A binder for this site on a bacterial nucleoside phosphorylase domain-containing protein faces a mixed chemical problem. Strand and loop backbone offers hydrogen bonds that demand precise geometry, while neighbouring helices place aromatic surface among charged side chains that are costly to strip of water.

Target sequence: MKPNILACFAVEEEAKPFRKIARDYSAIQILVTGIGRNNARKATLRAIEQTSPETVFTCGFAGGLNPAHSSGKVLYACDESFPYHDSLAKAGAISASFYCAERVLITADEKETARDTTQADAVEMESGAIWEVCRESSIPCCTLRVVSDAANETLPLDFNRTLSSDHTINHAALAKELLKNPRRIPELIRFRRQISGCAEQLATVLARTVLPQIQSKP

Starting nanobody: QVQLQESGGGLVQAGGSLRLSCAASGTDIRFLKMGWYRQAPGKEREFVATISTDGSTEYADSVKGRFTISRDNAKNTVYLQMNSLKPEDTAVYYCAVIGVFISRSGRYRDYWGQGTQVTVSS

Modelled complex:
């Protein structure tokens, strides 16, 4: 079966709220790619070769760089010919530009510098590779991402230090970071609740964007 | 606008060394993965080396142990130290930003320099 939509997420935490909605729609395929350029490229190329989707969304969290976009705002980038282009603004998404980094930007100062040098509205790690694969495959692509941390927020941990060399979560390294910074545990709990709400917002906007044009399973 | 200016190319004898520089303007390389690629006459452009924002490096097998990529964030400059040069290293060498900007209208961009010629004589 050829899906109308391949929705790519880096991690299951980003995908989970939308997966609940998508299970009723055979036209929607969800892919959890893994974090970073290499994982995103490999997984997306394989999925495109297997299912030949009509469109691709690269979805998930993004760090805010533009101070106008608070946590929870859903941002998008795509060509005007993208099949769902006109639905995005109606669904509540805001047109924006994205810097595709190799690492998580942790501090507000890092984000301010990235904003000053790139002029991008948000930063994330997967869209560039996914756009590249989509261009090579002649498939329309849209970035649709929710601001997980606003431009003035510093993340509670250096999440880059919790990743293995293949960009998978290293739970021992995560535990070690928490042991080194136990005062950060309340901040981490607050942040996890915040990004859980962001994932719900993303799922809502994505559903509003695509569901009017596709049919549910009988 | 992002601009990359390569320098340091030239003619060198086999076994010799050259150091290429890539000065960036209009961007801050601290947040970008930088790389070197090369293109020999009649061949496709090929990967040589990259350096990530955390300083980790990757090399093509053909240059491993002979070439070293480095960055000086304060000078906004990337270097390629090329030692033990061989005639098959003869190519135009290009500096590249391997970070991706996606505009609101969905324009994906890589940035490349103009290239600098390296010629290794036997």
């Amino acid at each position: 079966m050829k899906p109308n939509i391949l929705a790519c997420f880096a991690v299951e935490e980003e995908a989970k709220p939308f997966r609940k909605i998508a299970r009723d729609y055979s036209a929607i395929q969800i892919l959890v790619t893994g974090i970073g350029r290499n994982n995103a490229r490999k997984a997306t190329l394989r999925a495109i070769e297997q299912t030949s989707p009509e469109t691709v969304f690269t979805c998930g969290f993004a760090g805010g760089l533009n101070p106008a976009h608070s946590s929870g705002k859903v941002l998008y980038a795509c060509d005007e010919s993208f099949p769902y282009h006109d639905s995005l603004a109606k669904a509540g998404a805001i047109s924006a530009s994205f810097y595709c980094a190799e690492r998580v930007l942790i501090t507000a100062d890092e984000k301010e510098t990235a904003r000053d040098t790139t002029q991008a509205d948000a930063v994330e790690m997967e869209s560039g590779a996914i756009w590249e694969v989509c261009r090579e495959s002649s498939i329309p692509c849209c970035t649709l991402r929710v601001v997980s941390d606003a431009a003035n927020e510093t993340l509670p941990l250096d999440f880059n230090r919790t990743l293995s060399s293949d960009h998978t979560i290293n739970h021992a390294a995560l535990a070690k970071e928490l042991l080194k910074n136990p005062r950060r545990i309340p901040e981490l709990i607050r942040f996890r609740r915040q990004i859980s709400g962001c994932a719900e917002q993303l799922a809502t906007v994505l559903a509003r964007t695509v569901l009017p044009q596709i049919q549910s399973k009988p | 606008q992002v601009q990359l200016q390569e320098s340091g190319g030239g003619l060198v004898q086999a076994g010799g060394s050259l150091r290429l520089s890539c000065a960036a303007s209009g961007t801050d390389i601290r947040f970008l993965k930088m790389g070197w690629y090369r293109q020999a006459p009649g061949k496709e452009r090929e990967f040589v080396a990259t350096i990530s924002t955390d300083g980790s490096t990757e090399y093509a097998d053909s240059v491993k142990g002979r070439f070293t990529i480095s960055r000086d964030n304060a000078k906004n400059t990337v270097y390629l130290q090329m030692n033990s040069l061989k005639p098959e290293d003869t190519a135009v060498y290009y500096c590249a930003v391997i970070g991706v900007f996606i505009s609101r209208s969905g324009r994906y961009r890589d940035y490349w320099g103009q290239g600098t010629q390296v010629t290794v004589s036997s």

All structures and outcomes here were computed, and none was checked by experiment. Residues are numbered sequentially along each chain, without an antibody numbering scheme. Every mutation was in the nanobody, and each candidate was built on and compared with the best design so far, called the template.

## Candidate 1: positions 101 and 108

Tyrosine went in place of Phe101, which rested on the target's Ser97 and Ala120, and asparagine in place of Tyr108, which lay against target Gly128, Trp131, Glu132 and Arg135. Predicted binding was essentially unchanged, so the starting design remained the template. Tyr101 kept the packing and hydrogen-bonded to target Ser97, while Asn108 made no lasting contact. A gain may have offset a loss, or neither mattered much.

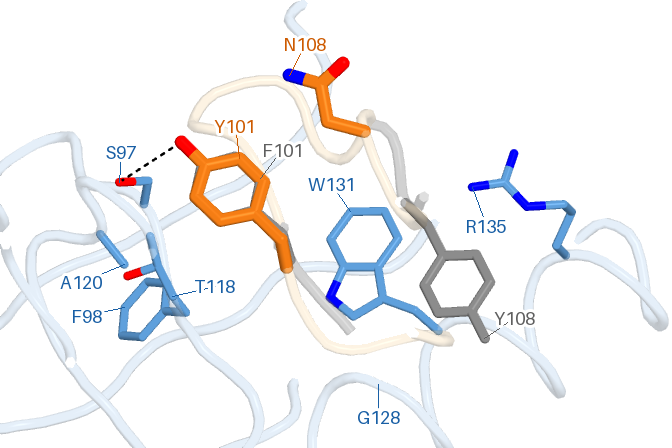
Tyrosine in place of Phe101 and asparagine in place of Tyr108 near target Ser97, Ala120 and Trp131, with old side chains gray, new ones orange and target residues blue. The close-ups each come from a single predicted structure, whose polar contacts are dashed; the text follows the consensus of the predictions, so the two can differ.

## Candidate 2: position 53

Serine was tried in place of Thr53, a CDR2 residue whose backbone hydrogen-bonded to target Glu102. The model found binding about as likely as before, and the template stood. Ser53 leaned against that glutamate instead, the nanobody's Ser52 lost its bond to it, and its Phe31 reached target Leu105. Threonine's methyl group seemed dispensable.

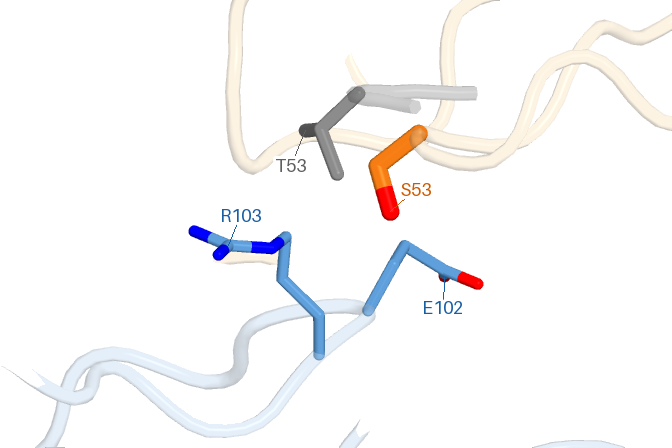
Serine in place of Thr53, beside target Glu102 and Arg103.

## Candidate 3: positions 31 and 101

This candidate had tyrosine in place of Phe31, which touched target Thr113 and bonded through its backbone to target Tyr99, and leucine in place of Phe101, the partner of target Ser97 and Ala120. Predicted binding held level, and neither mutation was kept. Tyr31 preserved the old contacts, and Leu101 shifted onto target Tyr99 and Thr118. Position 101 apparently did not require a ring.

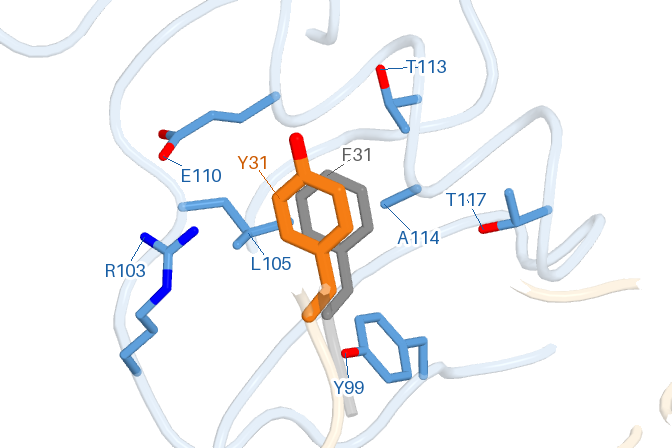
Tyrosine in place of Phe31, with target Tyr99, Leu105 and Thr113.

## Candidate 4: positions 100 and 106

Isoleucine in place of Val100, whose backbone paired with target Cys100, came with tyrosine in place of Gly106, which grazed target Cys78, Asp79 and Trp131. Predicted binding was weaker, and both were dropped. The model could not place this nanobody reliably. Glycine permits turns that other residues resist, so losing it may have strained CDR3, though this pair alone could not show that.

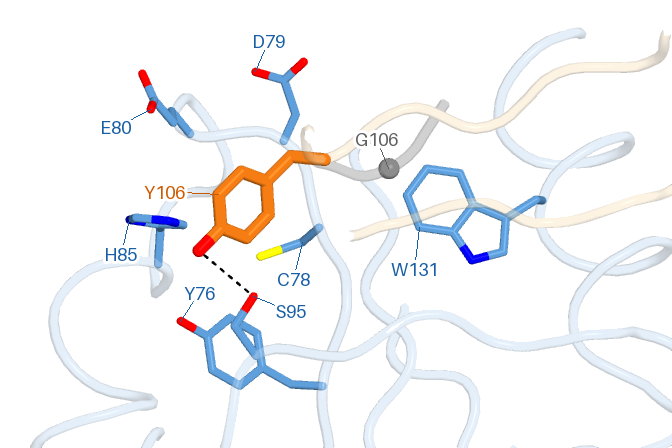
Tyrosine in place of Gly106, near target Cys78, Asp79 and Trp131.

## Candidate 5: positions 102 and 103

Threonine was put in place of Ile102, which paired backbones with target Phe98 and nestled against target Cys100, Ser127 and Trp131. Glutamine went in place of Ser103, which brushed target Ala77, Ala96 and Ser97. By the model, this candidate was less likely to bind, and it was discarded. No dependable complex emerged. Lost hydrophobic contact at 102 or crowding at 103 could have been responsible.

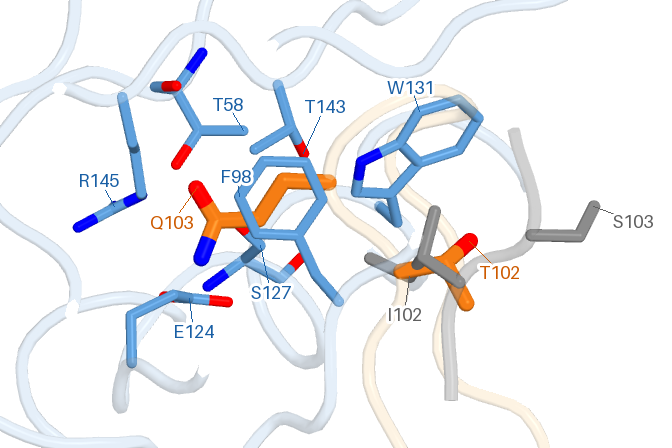
Threonine in place of Ile102 and glutamine in place of Ser103, overlaid on the template's pose near target Phe98, Ser127 and Trp131.

## Candidate 6: positions 30 and 100

Glutamine in place of Arg30, which only skimmed target Thr113, accompanied isoleucine in place of Val100, the backbone partner of target Cys100. Predicted binding hardly moved, and the template stayed. Gln30 found no stable partner, while Ile100 kept the backbone bond and pressed against target Arg37, Cys100 and Gly128. With isoleucine tolerated here, Tyr106 became the likelier cause of candidate 4's setback.

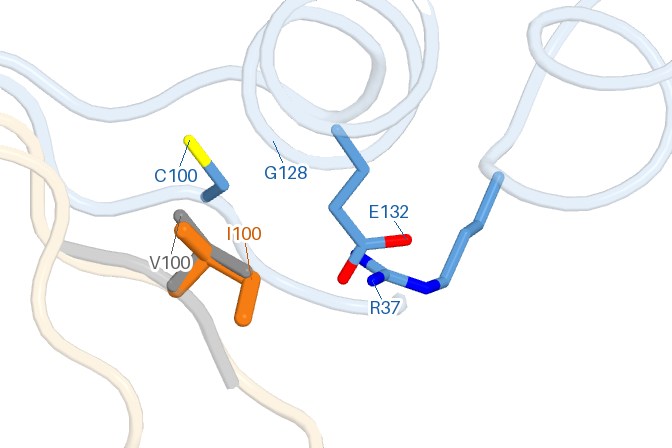
Isoleucine in place of Val100, among target Arg37, Cys100 and Gly128.

## Candidate 7: position 102

The sole mutation was proline in place of Ile102, the residue bonded to target Phe98 and seated against target Cys100, Ser127 and Trp131. The model predicted weaker binding, so isoleucine stayed. The binding arrangement became uncertain. Proline lacks an amide hydrogen and restricts the backbone, so it probably disturbed the pairing as well as the packing.

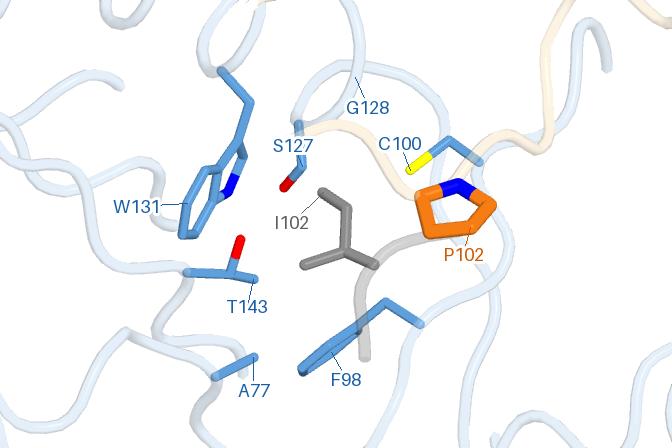
Proline in place of Ile102, overlaid on the template's pose by target Phe98, Cys100 and Trp131.

## Candidate 8: positions 32 and 108

Asparagine went in place of Leu32, which rested on target Tyr99, and leucine in place of Tyr108, which spanned target Gly128, Trp131, Glu132 and Arg135. Predicted binding was stronger, and this became the template. Leu108 lay on target Trp131 and Glu132, while Asn32 just reached target Glu102. The nanobody's Gly99 gained a backbone bond to target Arg37, although its Phe31 and Lys33 lost contacts. A compact hydrophobic residue may have let CDR3 settle differently, but neither mutation was tested alone.

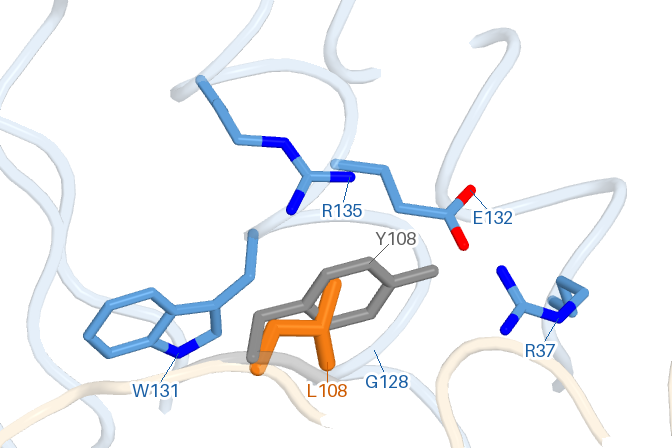
Leucine in place of Tyr108, with target Arg37, Trp131 and Glu132.

## Candidate 9: positions 99 and 103

Phenylalanine was introduced both in place of Gly99, now bonded to target Arg37, and in place of Ser103, at the edge of target Ala77, Ala96 and Ser97. The candidate was less likely to bind, by the model, and was set aside. It had no trustworthy docked structure. Either rigid ring may have been too bulky for its surroundings.

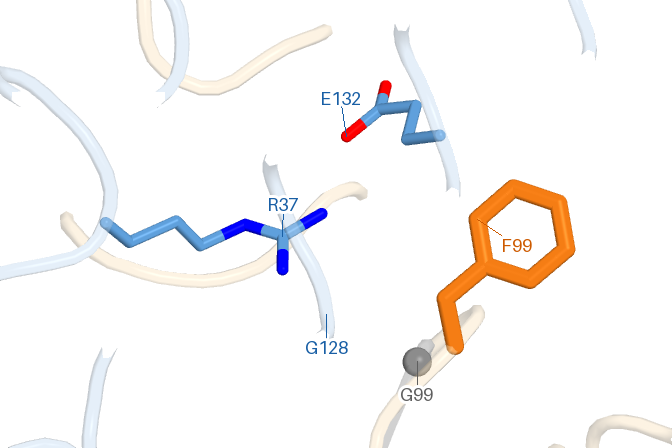
Phenylalanine in place of Gly99, near target Arg37, Gly128 and Glu132.

## Candidate 10: positions 102 and 108

Serine in place of Ile102 was combined with phenylalanine in place of Leu108. Both old side chains touched target Trp131, with the isoleucine also on target Cys100 and Ser127 and the leucine on target Glu132. Predicted binding was much weaker, and the template was retained. The model settled on no clear pose. Since position 108 had accommodated a ring in the starting design, the small, polar Ser102 was the likelier cause.

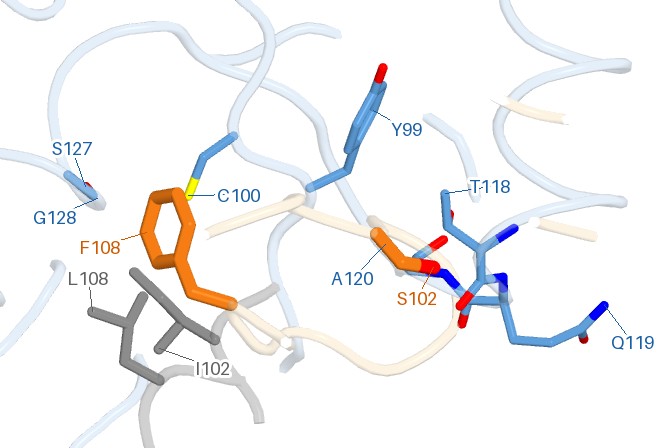
Serine in place of Ile102 and phenylalanine in place of Leu108, overlaid on the template's pose near target Tyr99, Cys100 and Ser127.

## Candidate 11: positions 102 and 108

Next came glutamine in place of Ile102, again with phenylalanine in place of Leu108, altering the same neighbours of target Trp131. Binding became far less likely by the model, and both were rejected. Placement was again unreliable. Glutamine is longer than serine but still polar, suggesting that position 102 needed hydrophobic bulk, though the shared Phe108 could have contributed.

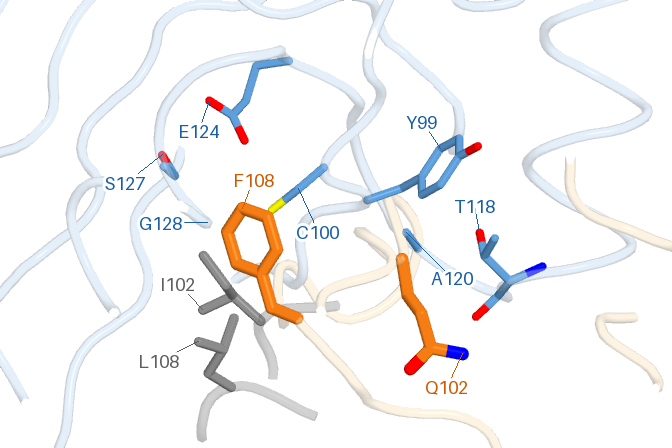
Glutamine in place of Ile102 and phenylalanine in place of Leu108, overlaid on the template's pose near target Cys100, Glu124 and Ser127.

## Candidate 12: positions 101 and 108

Threonine in place of Phe101, which covered target Ser97 and Ala120, was paired with tyrosine in place of Leu108, which lay on target Trp131 and Glu132. Predicted binding weakened, leaving the template intact. Thr101 merely grazed target Phe98, Tyr99 and Thr118, and Tyr108 met target Glu132 and Arg135 but missed Trp131. The nanobody's Lys33 and Thr53 regained target Glu102, while its Gly99 lost target Arg37. Poorer packing at either mutated position could explain the decline.

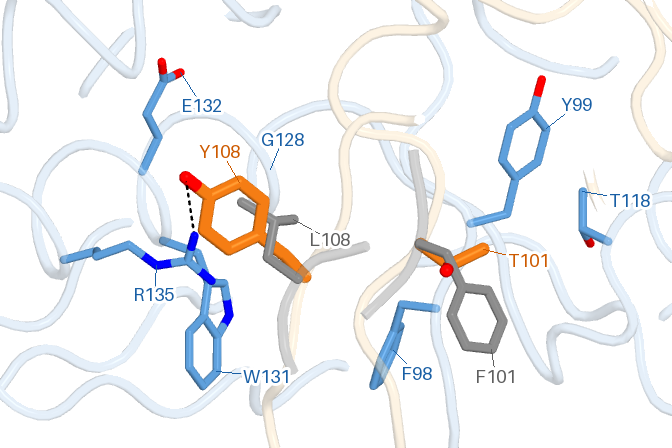
Threonine in place of Phe101 and tyrosine in place of Leu108, with target Phe98, Trp131 and Arg135.

## Candidate 13: positions 101 and 105

Arginine went in place of Phe101, over target Ser97 and Ala120, and aspartate in place of Ser105, whose backbone paired with target Asp79. The prediction showed no appreciable change in binding, and neither was adopted. Arg101 hydrogen-bonded to target Ser97 and the backbone of target Thr118, perhaps compensating for lost packing. Asp105 kept the pairing, which needs no particular side chain, though the nanobody's Gly99 lost target Arg37.

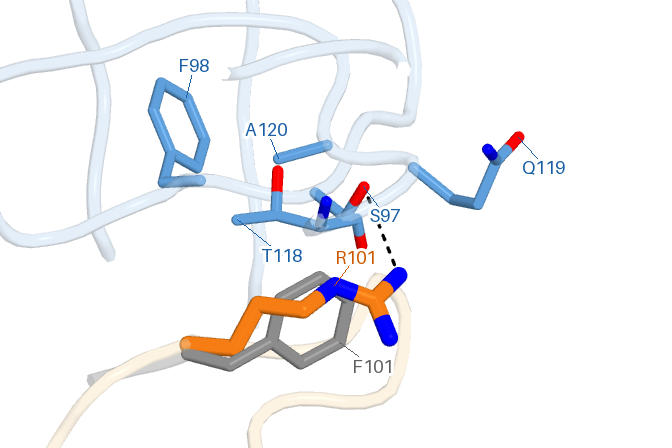
Arginine in place of Phe101, beside target Ser97, Thr118 and Ala120.

## Candidate 14: positions 99 and 104

Tyrosine in place of Gly99, the partner of target Arg37, came with isoleucine in place of Arg104. That arginine paired backbones with target Cys78, lay along target Ser95 to Ser97 and formed a salt bridge with target Asp121. Predicted binding fell sharply, and the candidate was dropped. No credible complex was obtained. Losing arginine's reach and charge, adding a ring at 99, or both may have dislodged CDR3.

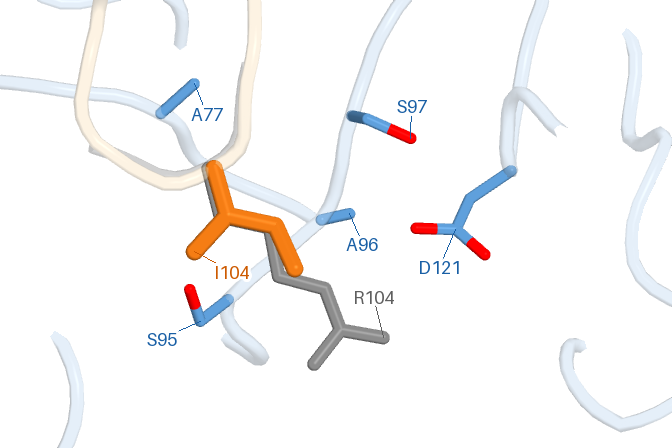
Isoleucine in place of Arg104, near target Ser95, Ser97 and Asp121.

## Candidate 15: positions 26 and 99

Proline was placed in CDR1 in place of Gly26, which had no persistent contact, and arginine in CDR3 in place of Gly99, bonded to target Arg37. By the model, binding was about equally likely, so the template held. Pro26 touched target Thr117, Arg99 formed a salt bridge with target Glu132, and the nanobody's Asn32 bonded to target Tyr99. Position 99 thus accepted a large side chain, perhaps because this one was flexible and met an opposite charge.

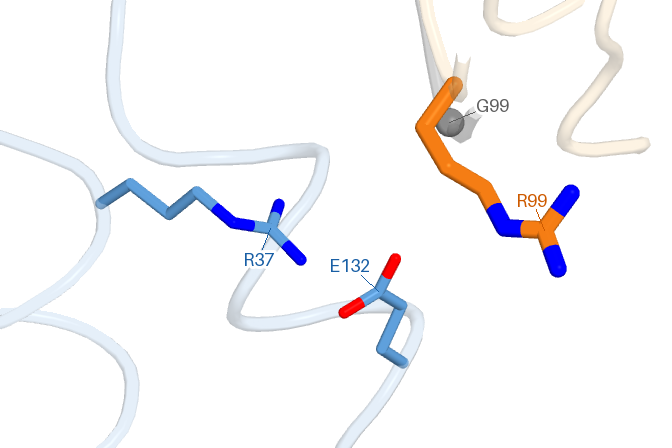
Arginine in place of Gly99, with target Arg37 and Glu132.

## Candidate 16: positions 32 and 106

This candidate carried phenylalanine in place of Asn32, in faint contact with target Glu102, and threonine in place of Gly106, which skirted target Cys78, Asp79 and Trp131. It was much less likely to bind, by the model, and went no further. Its position on the target was unresolved. As in candidate 4, the loop may have needed glycine at 106, although crowding by Phe32 was also possible.

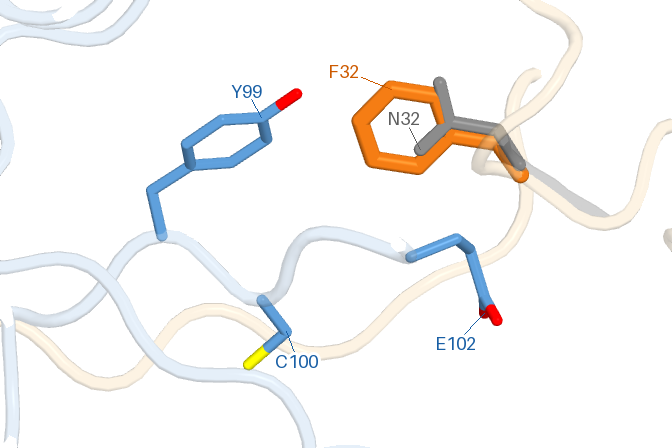
Phenylalanine in place of Asn32, overlaid on the template's pose near target Tyr99, Cys100 and Glu102.

## Candidate 17: positions 33 and 53

Asparagine in place of Lys33 joined serine in place of Thr53. Neither old residue held a consistent target contact in this template. Predicted binding strengthened, and both mutations entered the template. Asn33 lay against target Arg37 and Glu102, while Ser53 and the nanobody's Phe31 bonded to that glutamate's backbone. The nanobody's Asp110 also formed a salt bridge with target Arg135. Removing a positive charge near target Arg37 may have helped. Ser53 alone had been neutral, but on a different template, so the credit remained uncertain.

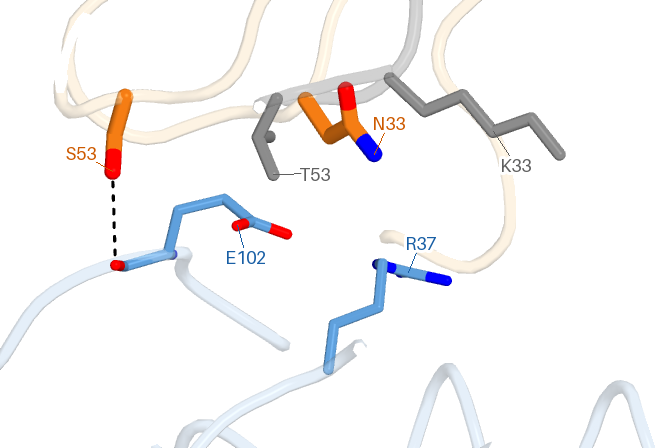
Asparagine in place of Lys33 and serine in place of Thr53, with target Arg37 and Glu102.

## Candidate 18: position 28

Isoleucine was tried in place of Asp28, which had touched target Thr117 at the start but no longer did so steadily. Predicted binding was far stronger, and the mutation was kept. Ile28 itself only brushed target Tyr99 and Thr117, too little to explain the gain. Nearby, however, the nanobody's Gln1 and Val2 formed backbone bonds with target Thr117, and its Thr27 settled on target Tyr99, while its Asp110 salt bridge disappeared. Removing a charge that was costly to bury may have let the N-terminus and CDR1 approach.

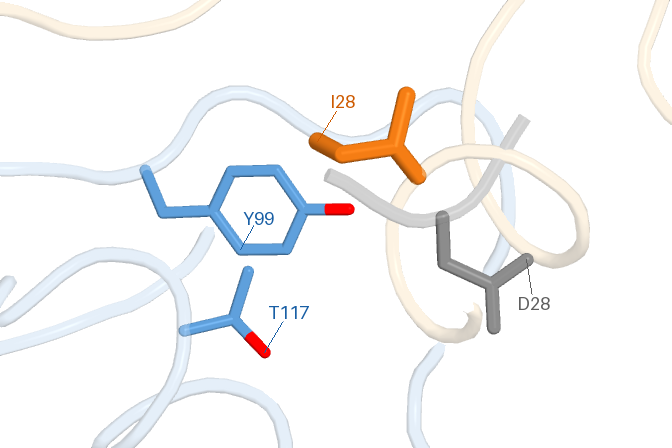
Isoleucine in place of Asp28, beside target Tyr99 and Thr117.

## The resulting design

Candidate 18 was the best overall, carrying Ile28, Asn32, Asn33, Ser53 and Leu108. Its interface was modelled with confidence, and its predicted binding was far stronger than the starting nanobody's.

Final sequence: QVQLQESGGGLVQAGGSLRLSCAASGTIIRFNNMGWYRQAPGKEREFVATISSDGSTEYADSVKGRFTISRDNAKNTVYLQMNSLKPEDTAVYYCAVIGVFISRSGRLRDYWGQGTQVTVSS

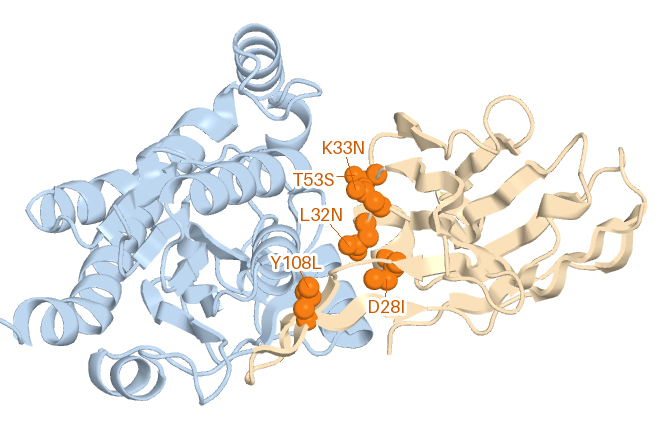
The whole final complex, with the target pale blue, the nanobody pale orange and side chains that differ from the start as orange spheres.

## What the predictions favored

The predictions favored a CDR3 that paired its backbone with the target's: nanobody Val100, Ile102, Arg104 and Ser105 with target Cys100, Phe98, Cys78 and Asp79, respectively. Isoleucine at 102 supplied hydrophobic packing against target Trp131, and leucine at 108 covered the same ring. Nanobody position 101 was more forgiving, accepting aromatic residues, leucine or arginine.

Around target Tyr99 and Thr117, the model preferred isoleucine to aspartate at nanobody position 28, with the N-terminus bonded alongside. Near target Glu102, the best design used small, neutral, polar side chains at nanobody positions 32, 33 and 53, and its Arg30 formed a salt bridge with target Glu110.

The changes to avoid in the nanobody were proline or polar residues at 102 and, on evidence from paired mutations only, rings at 99, larger residues at 103, and replacement of Arg104 or Gly106.